# An antibody Fv against an archaeal L7Ae family protein

The target is an archaeal protein of the ribosomal L7Ae/L30e/S12e/Gadd45 family: MPKNQIDSVSGEIKKLLKSKRLIIGTQRTLKGLKEGKLQRVYVSSNCPASVRQDIAHYVRIHPVEIVEMEQPNEDVGVLCKKPFLISVLGLLKEGTA

The starting binder is an antibody Fv: VH: EVQLQESGPSLVKPSQTLSLTCSVTGDLVMVYAWSWIRKFPGNKLEYMGYIRVGDITYYHPSLKSRISITRDTSKNQYYLQLNSVTTEDTATYYCARDTGLYWGQGTSVTVSS VL: DIVLTQSPATLSVTPGDSVSLSCRASQSIRSYLHWYQQKSHESPRLLIKYASQSLSGIPSRFSGSGSGTDFTLSINSVETEDFGMYFCQQRYSEPKTFGGGTKLEIK

Structure prediction before any mutation:
Amino acid sequence: MPKNQIDSVSGEIKKLLKSKRLIIGTQRTLKGLKEGKLQRVYVSSNCPASVRQDIAHYVRIHPVEIVEMEQPNEDVGVLCKKPFLISVLGLLKEGTA
Amino acid sequence: EVQLQESGPSLVKPSQTLSLTCSVTGDLVMVYAWSWIRKFPGNKLEYMGYIRVGDITYYHPSLKSRISITRDTSKNQYYLQLNSVTTEDTATYYCARDTGLYWGQGTSVTVSS
Amino acid sequence: DIVLTQSPATLSVTPGDSVSLSCRASQSIRSYLHWYQQKSHESPRLLIKYASQSLSGIPSRFSGSGSGTDFTLSINSVETEDFGMYFCQQRYSEPKTFGGGTKLEIK
Repeated sequence: MPKNQIDSVSGEIKKLLKSKRLIIGTQRTLKGLKEGKLQRVYVSSNCPASVRQDIAHYVRIHPVEIVEMEQPNEDVGVLCKKPFLISVLGLLKEGTA
Repeated sequence: EVQLQESGPSLVKPSQTLSLTCSVTGDLVMVYAWSWIRKFPGNKLEYMGYIRVGDITYYHPSLKSRISITRDTSKNQYYLQLNSVTTEDTATYYCARDTGLYWGQGTSVTVSS
Repeated sequence: DIVLTQSPATLSVTPGDSVSLSCRASQSIRSYLHWYQQKSHESPRLLIKYASQSLSGIPSRFSGSGSGTDFTLSINSVETEDFGMYFCQQRYSEPKTFGGGTKLEIK
């Protein structure tokens, strides 16, 4: 991949795909967020407003870092090597697996 | 409502360090990515860099040797430090949430003897 | 660095006219382009994200189109509050860069 497209977030996601700590998908990520299991949440640039509001709600109660990706959900799907759109990813806290 | 406000000196002498503070309300600095942008006389905008989760930073290559962006999550603030300024650093400086959706009102900084 | 060239530099119009502002990238940026408005003594205001995505609170008379290297901001029936500067910004490759701007002024 050409380095002039470097986005440190996409590189971070590529490394995390090899771990068992990356949760893929909105429902699973929201569940992990409600349960306090997440260290970080990633949102696509076109993540639906209702989903963003839900994430922001839980994050204000239990602060969790939010990474706003430049990529739309179709490009996040490609990044994660999945055939479907991905609007939200979650990173499990270390030691919760 | 998310609000950002820049603060710092309006006049800095050449060779000194420009230090600016962005105070954020309505969002948490620890949660999002935050950037500094400046507008030169003549309406040219320059993206200077950002700080995000994990204190990870990005700096414009032309500024890399003299810029530092830091944050204090307990004060809900983040900061710009620009060393060794010259008159070419005269600009209006903006803090912003890095998506571009929320900006501060801007602070005018003149670098002059 | 990716250079964004905006044209025209100045566009003089009468309220009610419909106009198009151009942003051309020195290489493909796909759809990773934002449009901002900046009026005198105000901060930039995001109008369109990622070439064509609308934003809550932005009048529907603003729309964006294009991909690759050629992008257009369209304003249908310009209103008096629309006069000011318009900037494009690419977010495809770091450093993120802005165009030189188009001044929209009253004829």

Binder residues are marked HC (heavy chain) or LC (light chain), and unmarked residues belong to the target. Numbering runs sequentially along each chain and follows no antibody scheme.

The site centers on the target's strand from E65 to E68 and the following loop, which carries E70. CDR-H1 covers V59, P63 and I66, CDR-H2 reaches E12 and E65, and CDR-H3 meets E68. The light chain surrounds E70 and extends to Q5, S45 and D75.

All structures and outcomes here are computed predictions of the interface, with no experiment behind them. Each mutant is made from the best design so far and compared with it.

## The central strand and the target's N-terminus

With HC T99->N, the modelled interaction gets stronger. Threonine only rests against E68, whereas asparagine keeps that contact and adds a hydrogen bond. Its amide reaches farther than the threonine hydroxyl and is a good donor to a carboxylate, which probably explains the gain. The replacement is carried forward.

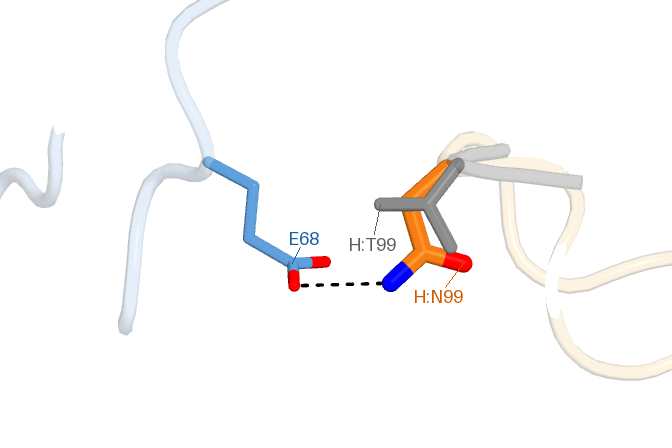
HC T99->N beside E68, with the old side chain in gray, the new one in orange and the target's residues in blue. Only one of the repeated predictions is pictured each time, with dashes for its possible hydrogen bonds; the discussion ignores those that don't recur across predictions.

HC Y32->N is predicted to be harmless, though no better. The ring lies against I66 and E68, while asparagine only grazes I66. HC V31 loses its backbone hydrogen bond to I66, and HC N99 its packing on E68. New CDR-H2 contacts with S8, V9 and R40 may compensate. Like every neutral replacement here, this one is not kept.

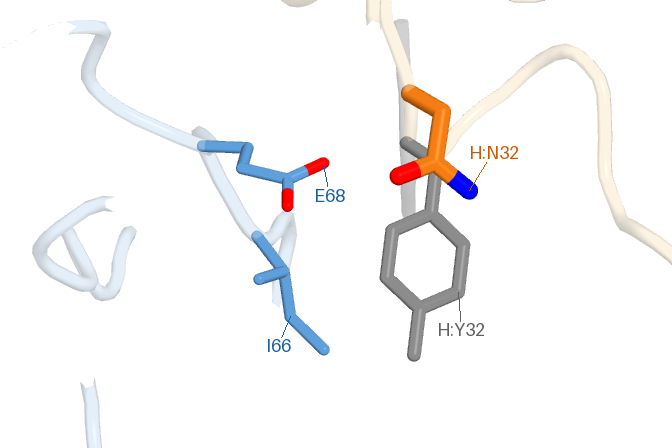
HC Y32->N with target residues I66 and E68.

After LC S93->R, the modelled interface is about as good as before. Serine hardly reaches N4, and arginine merely brushes N4 and I6, finding no partner for its charge. Nearby, LC Y32 and LC Y92 give up packing on the target's N-terminal segment at little apparent cost.

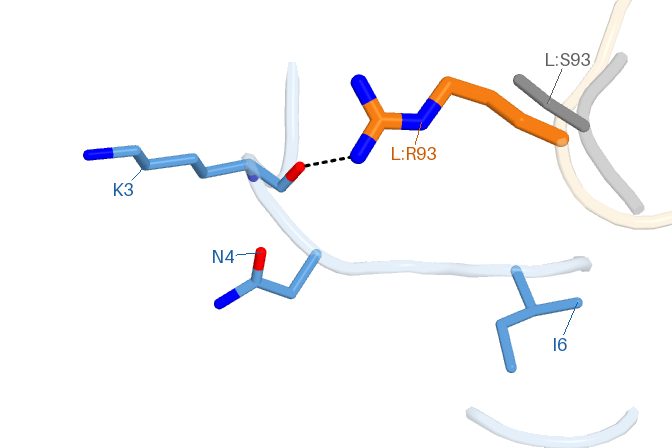
LC S93->R near target residues K3, N4 and I6.

HC R97->H is predicted to weaken binding. Arginine forms a salt bridge with E68, which the shorter, mostly uncharged histidine scarcely reaches. CDR-H1 also loosens its hold on I66, and HC N99 stops packing on E68. Similar side effects are tolerated with HC Y32->N, so the missing salt bridge is the likelier cause.

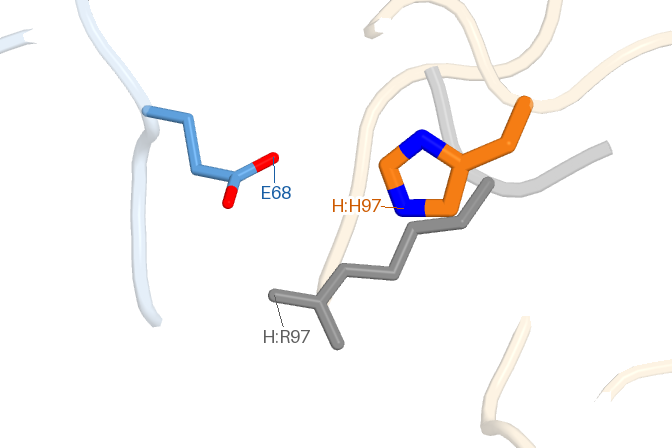
HC R97->H beside target residue E68.

The modelled interface deteriorates with HC V31->F. Valine fits against V59 and I66 while its backbone hydrogen-bonds to that of I66. Phenylalanine still touches V59 but lies along V64 and E65, giving up both the packing and the bond with I66. The ring seems too bulky to let this loop sit snugly against the strand.

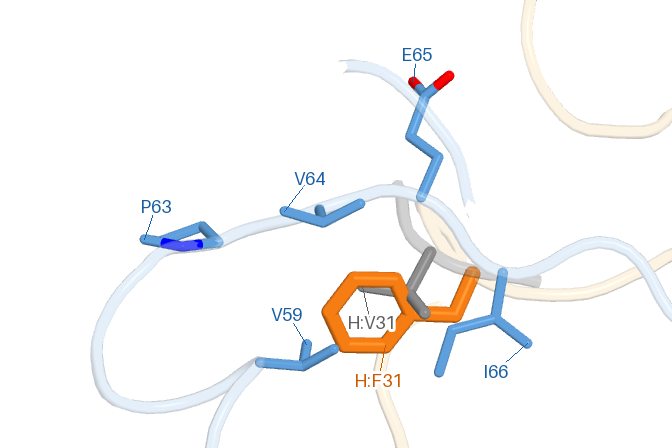
HC V31->F among target residues V59, P63, V64, E65 and I66.

## Around E70

LC R91->Y makes the design much less likely to bind, by the model. Arginine both lies against E70 and forms a salt bridge with it. The mutant cannot be placed on the target with confidence, so its contacts are unknown, but tyrosine has no positive charge to offer this carboxylate.

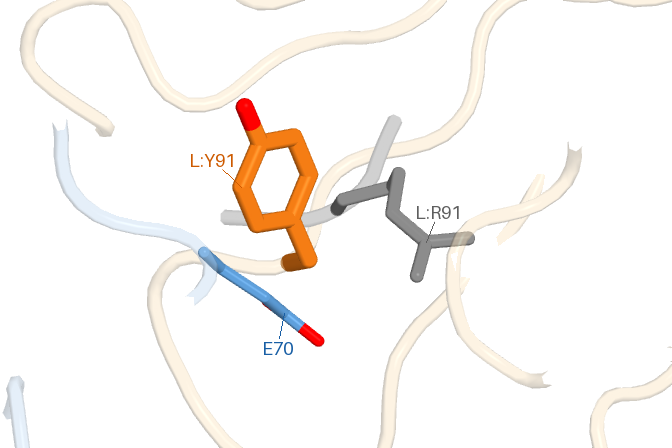
LC R91->Y with target residue E70.

LC Y92->G leaves the modelled interaction essentially unchanged. The tyrosine covers P2, N4 and Q5, whereas glycine makes only a glancing contact with I6, and LC Y32 also comes off Q5. Losing a whole ring so cheaply suggests that this N-terminal packing contributes little.

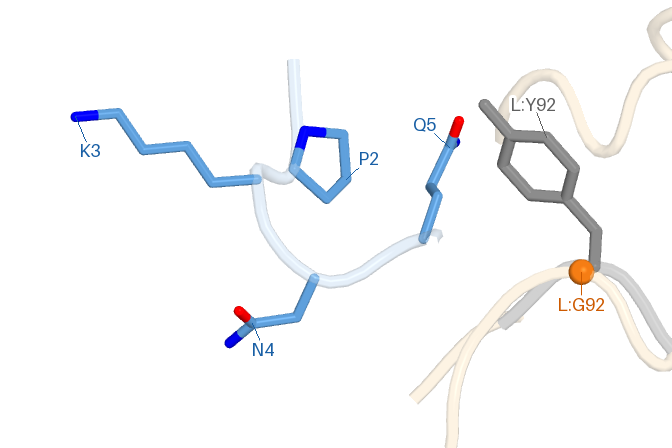
LC Y92->G near target residues P2, K3, N4 and Q5.

For LC Y32->H, predicted binding holds steady. Tyrosine touches Q5, E70 and Q71 and hydrogen-bonds to D75, and histidine retains just the contact with E70. The salt bridge from LC K96 to E70 disappears too. A smaller ring against E70 appears to be enough.

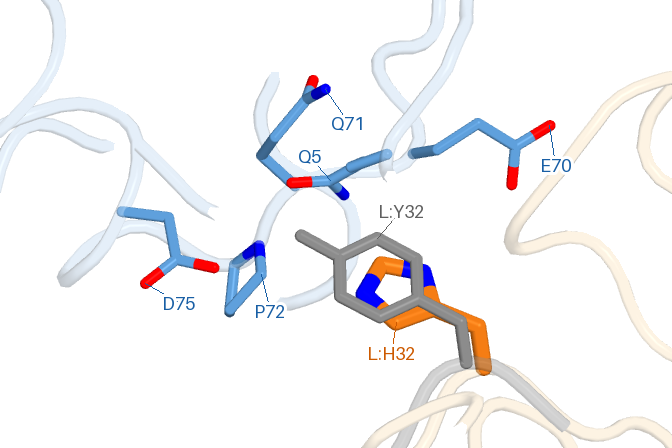
LC Y32->H with target residues Q5, E70, Q71, P72 and D75.

LC Y32->D is predicted to weaken binding severely, and the model finds no reliable pose. Histidine shows that the hydrogen bond to D75 can be spared, so its loss is an unlikely explanation. More plausibly, aspartate removes the ring from E70 and puts a negative charge where E70 and D75 both repel it.

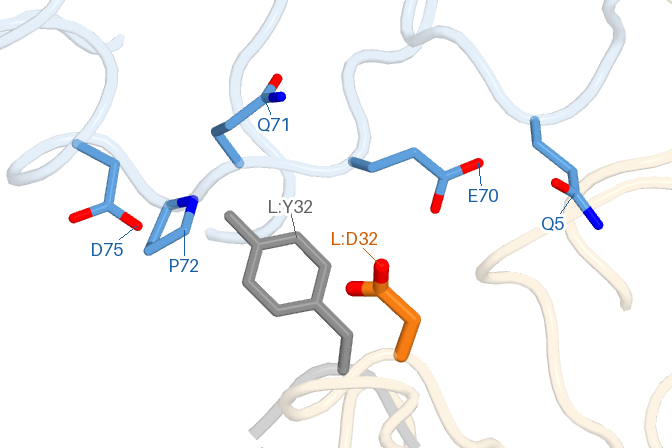
LC Y32->D with target residues Q5, E70, Q71, P72 and D75.

With HC N99->Y, the modelled interaction gets weaker. Asparagine's hydrogen bond and packing with E68 are lost, and the ring settles on S45 instead. LC Y50 leaves S45 and E70 for P72 and D75, as though crowded out. Together with the original threonine, this points to a preference for a compact donor that can reach E68.

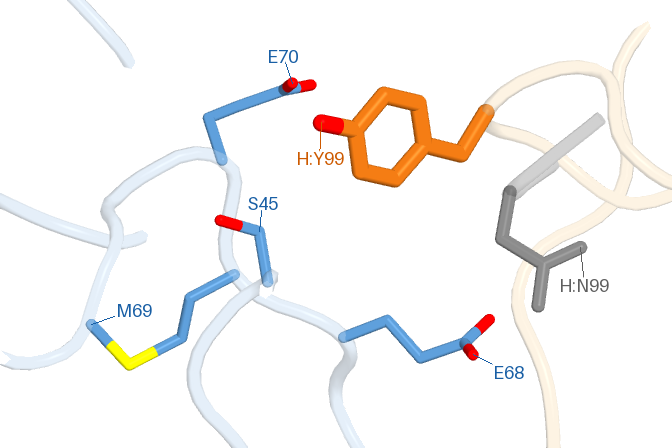
HC N99->Y among target residues S45, E68, M69 and E70.

The modelled interface deteriorates sharply with LC R91->L, again leaving no trustworthy pose. Leucine could mimic part of arginine's hydrocarbon stem, but not its salt bridge to E70. Since aromatic and aliphatic replacements fare equally badly, the charged group is probably what matters.

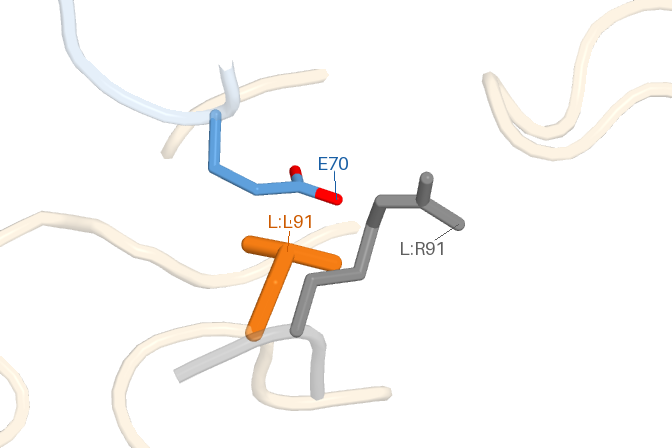
LC R91->L with target residue E70.

## CDR-H2 and the neighboring CDR-L3

HC R52->S is predicted to be harmful. Arginine forms salt bridges with E12 and E65, although it also lies near the positive R40. The mutant adopts a different pose, in which serine touches and hydrogen-bonds to E68. With the whole binder repositioned, the loss cannot be pinned on a single contact.

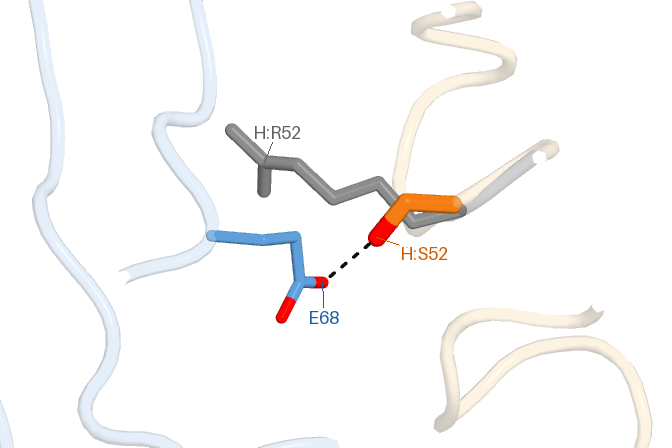
HC R52->S beside target residue E68, with the old binder laid onto the new pose.

LC K96->L is neither more nor less likely to bind, by the model. Lysine's salt bridge to E70 goes, and leucine makes no lasting contact with the target. N-terminal contacts rearrange, including a new backbone hydrogen bond from LC Y92 to N4. The two positive partners of E70 thus seem unequal: LC K96 can be spared while LC R91 remains.

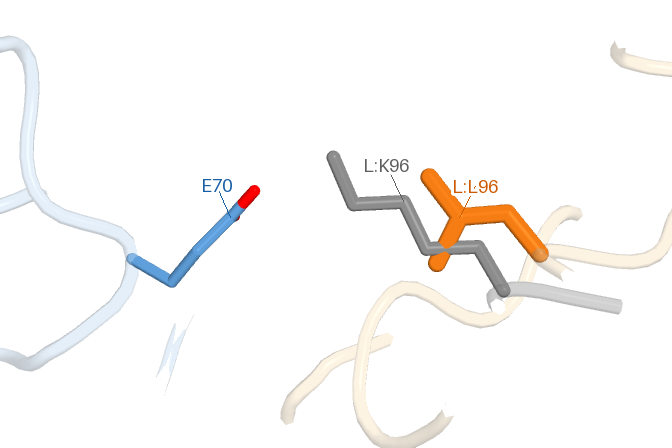
LC K96->L with target residue E70.

With HC V53->Y, the modelled interaction gets much stronger. Valine touches only E65. Tyrosine spreads across E12, R40, E65 and V67 and hydrogen-bonds to E12. This mixed surface likely suits a ring that can lie on V67 and the stems of charged side chains while offering a hydroxyl to a carboxylate. The best design so far now carries HC Y53 as well as HC N99.

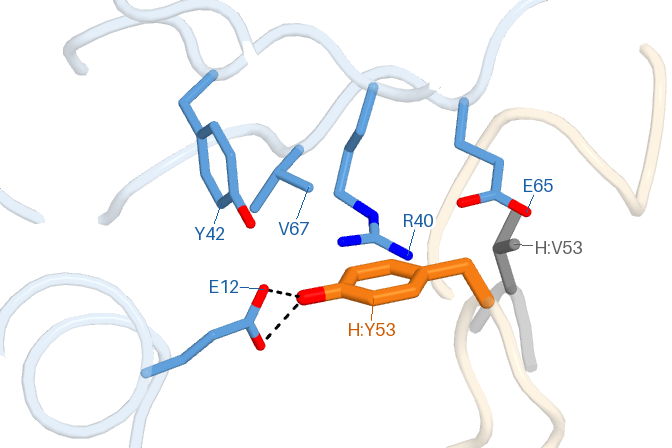
HC V53->Y among target residues E12, R40, Y42, E65 and V67.

HC R52->Y makes little difference to predicted binding. The salt bridge with E12 gives way to ring packing on V67, and the pose shifts. LC Y32 moves from Q71 and D75 toward I6, while CDR-L3 gains contacts with N4. These exchanges appear to balance.

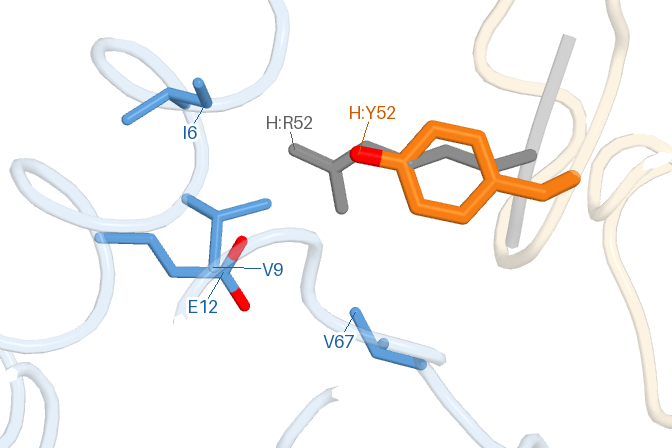
HC R52->Y with target residues I6, V9, E12 and V67.

HC R52->L is predicted to be harmless too. Leucine loses the E12 salt bridge and finds no consistent partner, while the light chain again shifts toward N4 and I6. The charge at this position is therefore dispensable in this design. Serine may fare worse because it is small, or because it is tested without HC Y53 there to hold E12; these mutants cannot separate the two ideas.

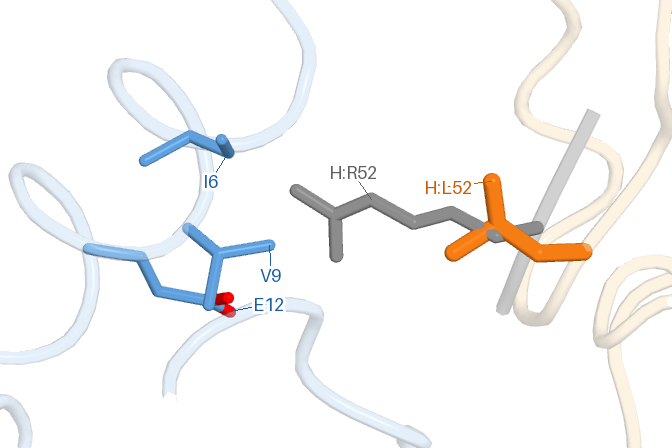
HC R52->L with target residues I6, V9 and E12.

## E68 and the S45 loop

By the model, HC R97->G is far less likely to bind. Glycine loses the E68 salt bridge and has no stable target contact. The pose shifts, with HC M30 leaving P63 and HC V31 losing both V59 and its backbone bond to I66. As with histidine, removing the arginine disturbs CDR-H1, and glycine's flexibility may add to the damage.

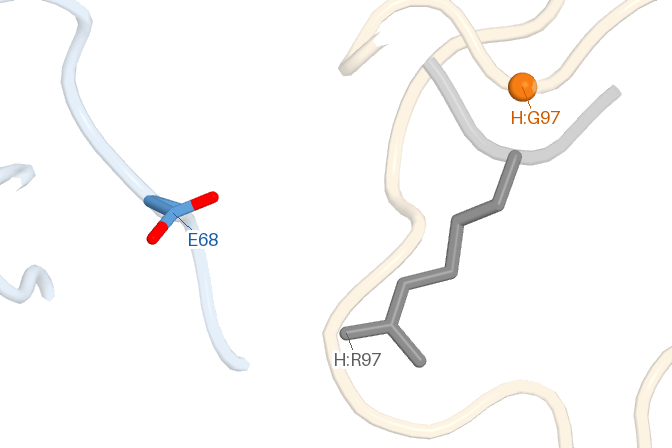
HC R97->G beside target residue E68.

LC Y50->V is predicted to strengthen binding. Tyrosine lies on S45 and E70 and hydrogen-bonds to E70, whereas valine only skims S45, E70 and P72. The benefit probably comes from the accompanying shift in pose. LC Q53 now touches and hydrogen-bonds to S45, LC Y32 reaches I6, and the negative HC D98 no longer sits close to E70, although HC R52 loses its salt bridge to E12. The replacement is kept.

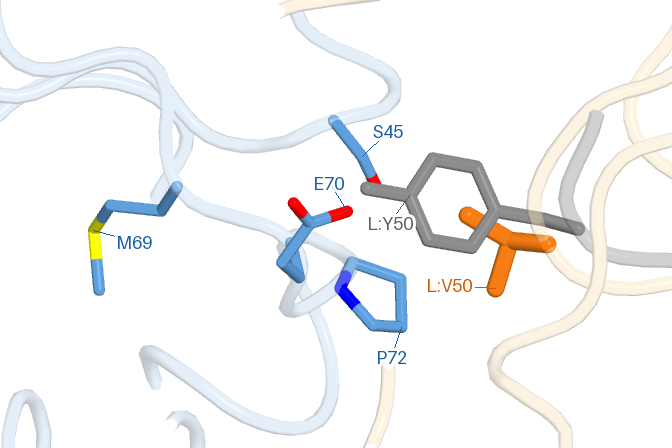
LC Y50->V with target residues S45, M69, E70 and P72.

## The assembled interface

The best design overall combines HC T99->N, HC V53->Y and LC Y50->V: VH: EVQLQESGPSLVKPSQTLSLTCSVTGDLVMVYAWSWIRKFPGNKLEYMGYIRYGDITYYHPSLKSRISITRDTSKNQYYLQLNSVTTEDTATYYCARDNGLYWGQGTSVTVSS VL: DIVLTQSPATLSVTPGDSVSLSCRASQSIRSYLHWYQQKSHESPRLLIKVASQSLSGIPSRFSGSGSGTDFTLSINSVETEDFGMYFCQQRYSEPKTFGGGTKLEIK

Its modelled interface is confidently placed and greatly improved over the start. In this pose HC Y53 packs only on E65, so the broader contacts seen when it is introduced do not all persist.

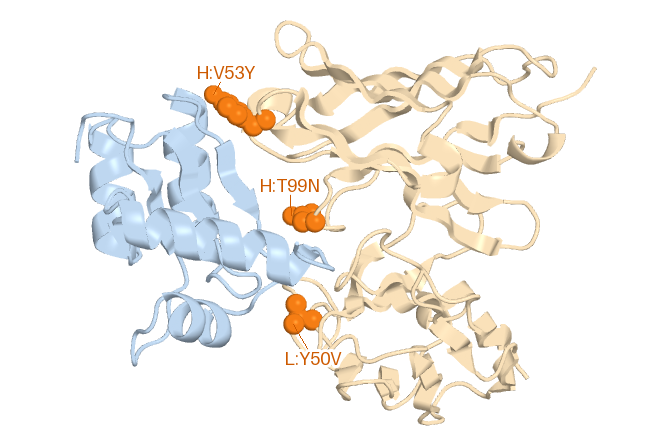
The whole final complex, with the target in pale blue, the binder in pale orange and the side chains that differ from the start as orange spheres.

## What this target wants from a binder

The predictions favor an arginine for each of the two central glutamates: HC R97 for E68 and LC R91 for E70. A compact hydrogen-bond donor, asparagine at HC 99, gives E68 a second partner. Along the strand, they favor a small hydrophobic residue at HC 31, against V59 and I66, and tyrosine over valine at HC 53, near E65.

At LC 32, either tyrosine or histidine serves against E70. At LC 50, valine is preferred to tyrosine, apparently because it lets the light chain settle against S45. HC 32, LC 92, LC 93 and LC 96 tolerate the replacements tried, and HC 52 accepts tyrosine or leucine with HC Y53 present.

The model disfavors replacing either central arginine, putting a negative charge at LC 32, and adding bulky rings at HC 31 or HC 99. It also disfavors serine at HC 52, at least without HC Y53.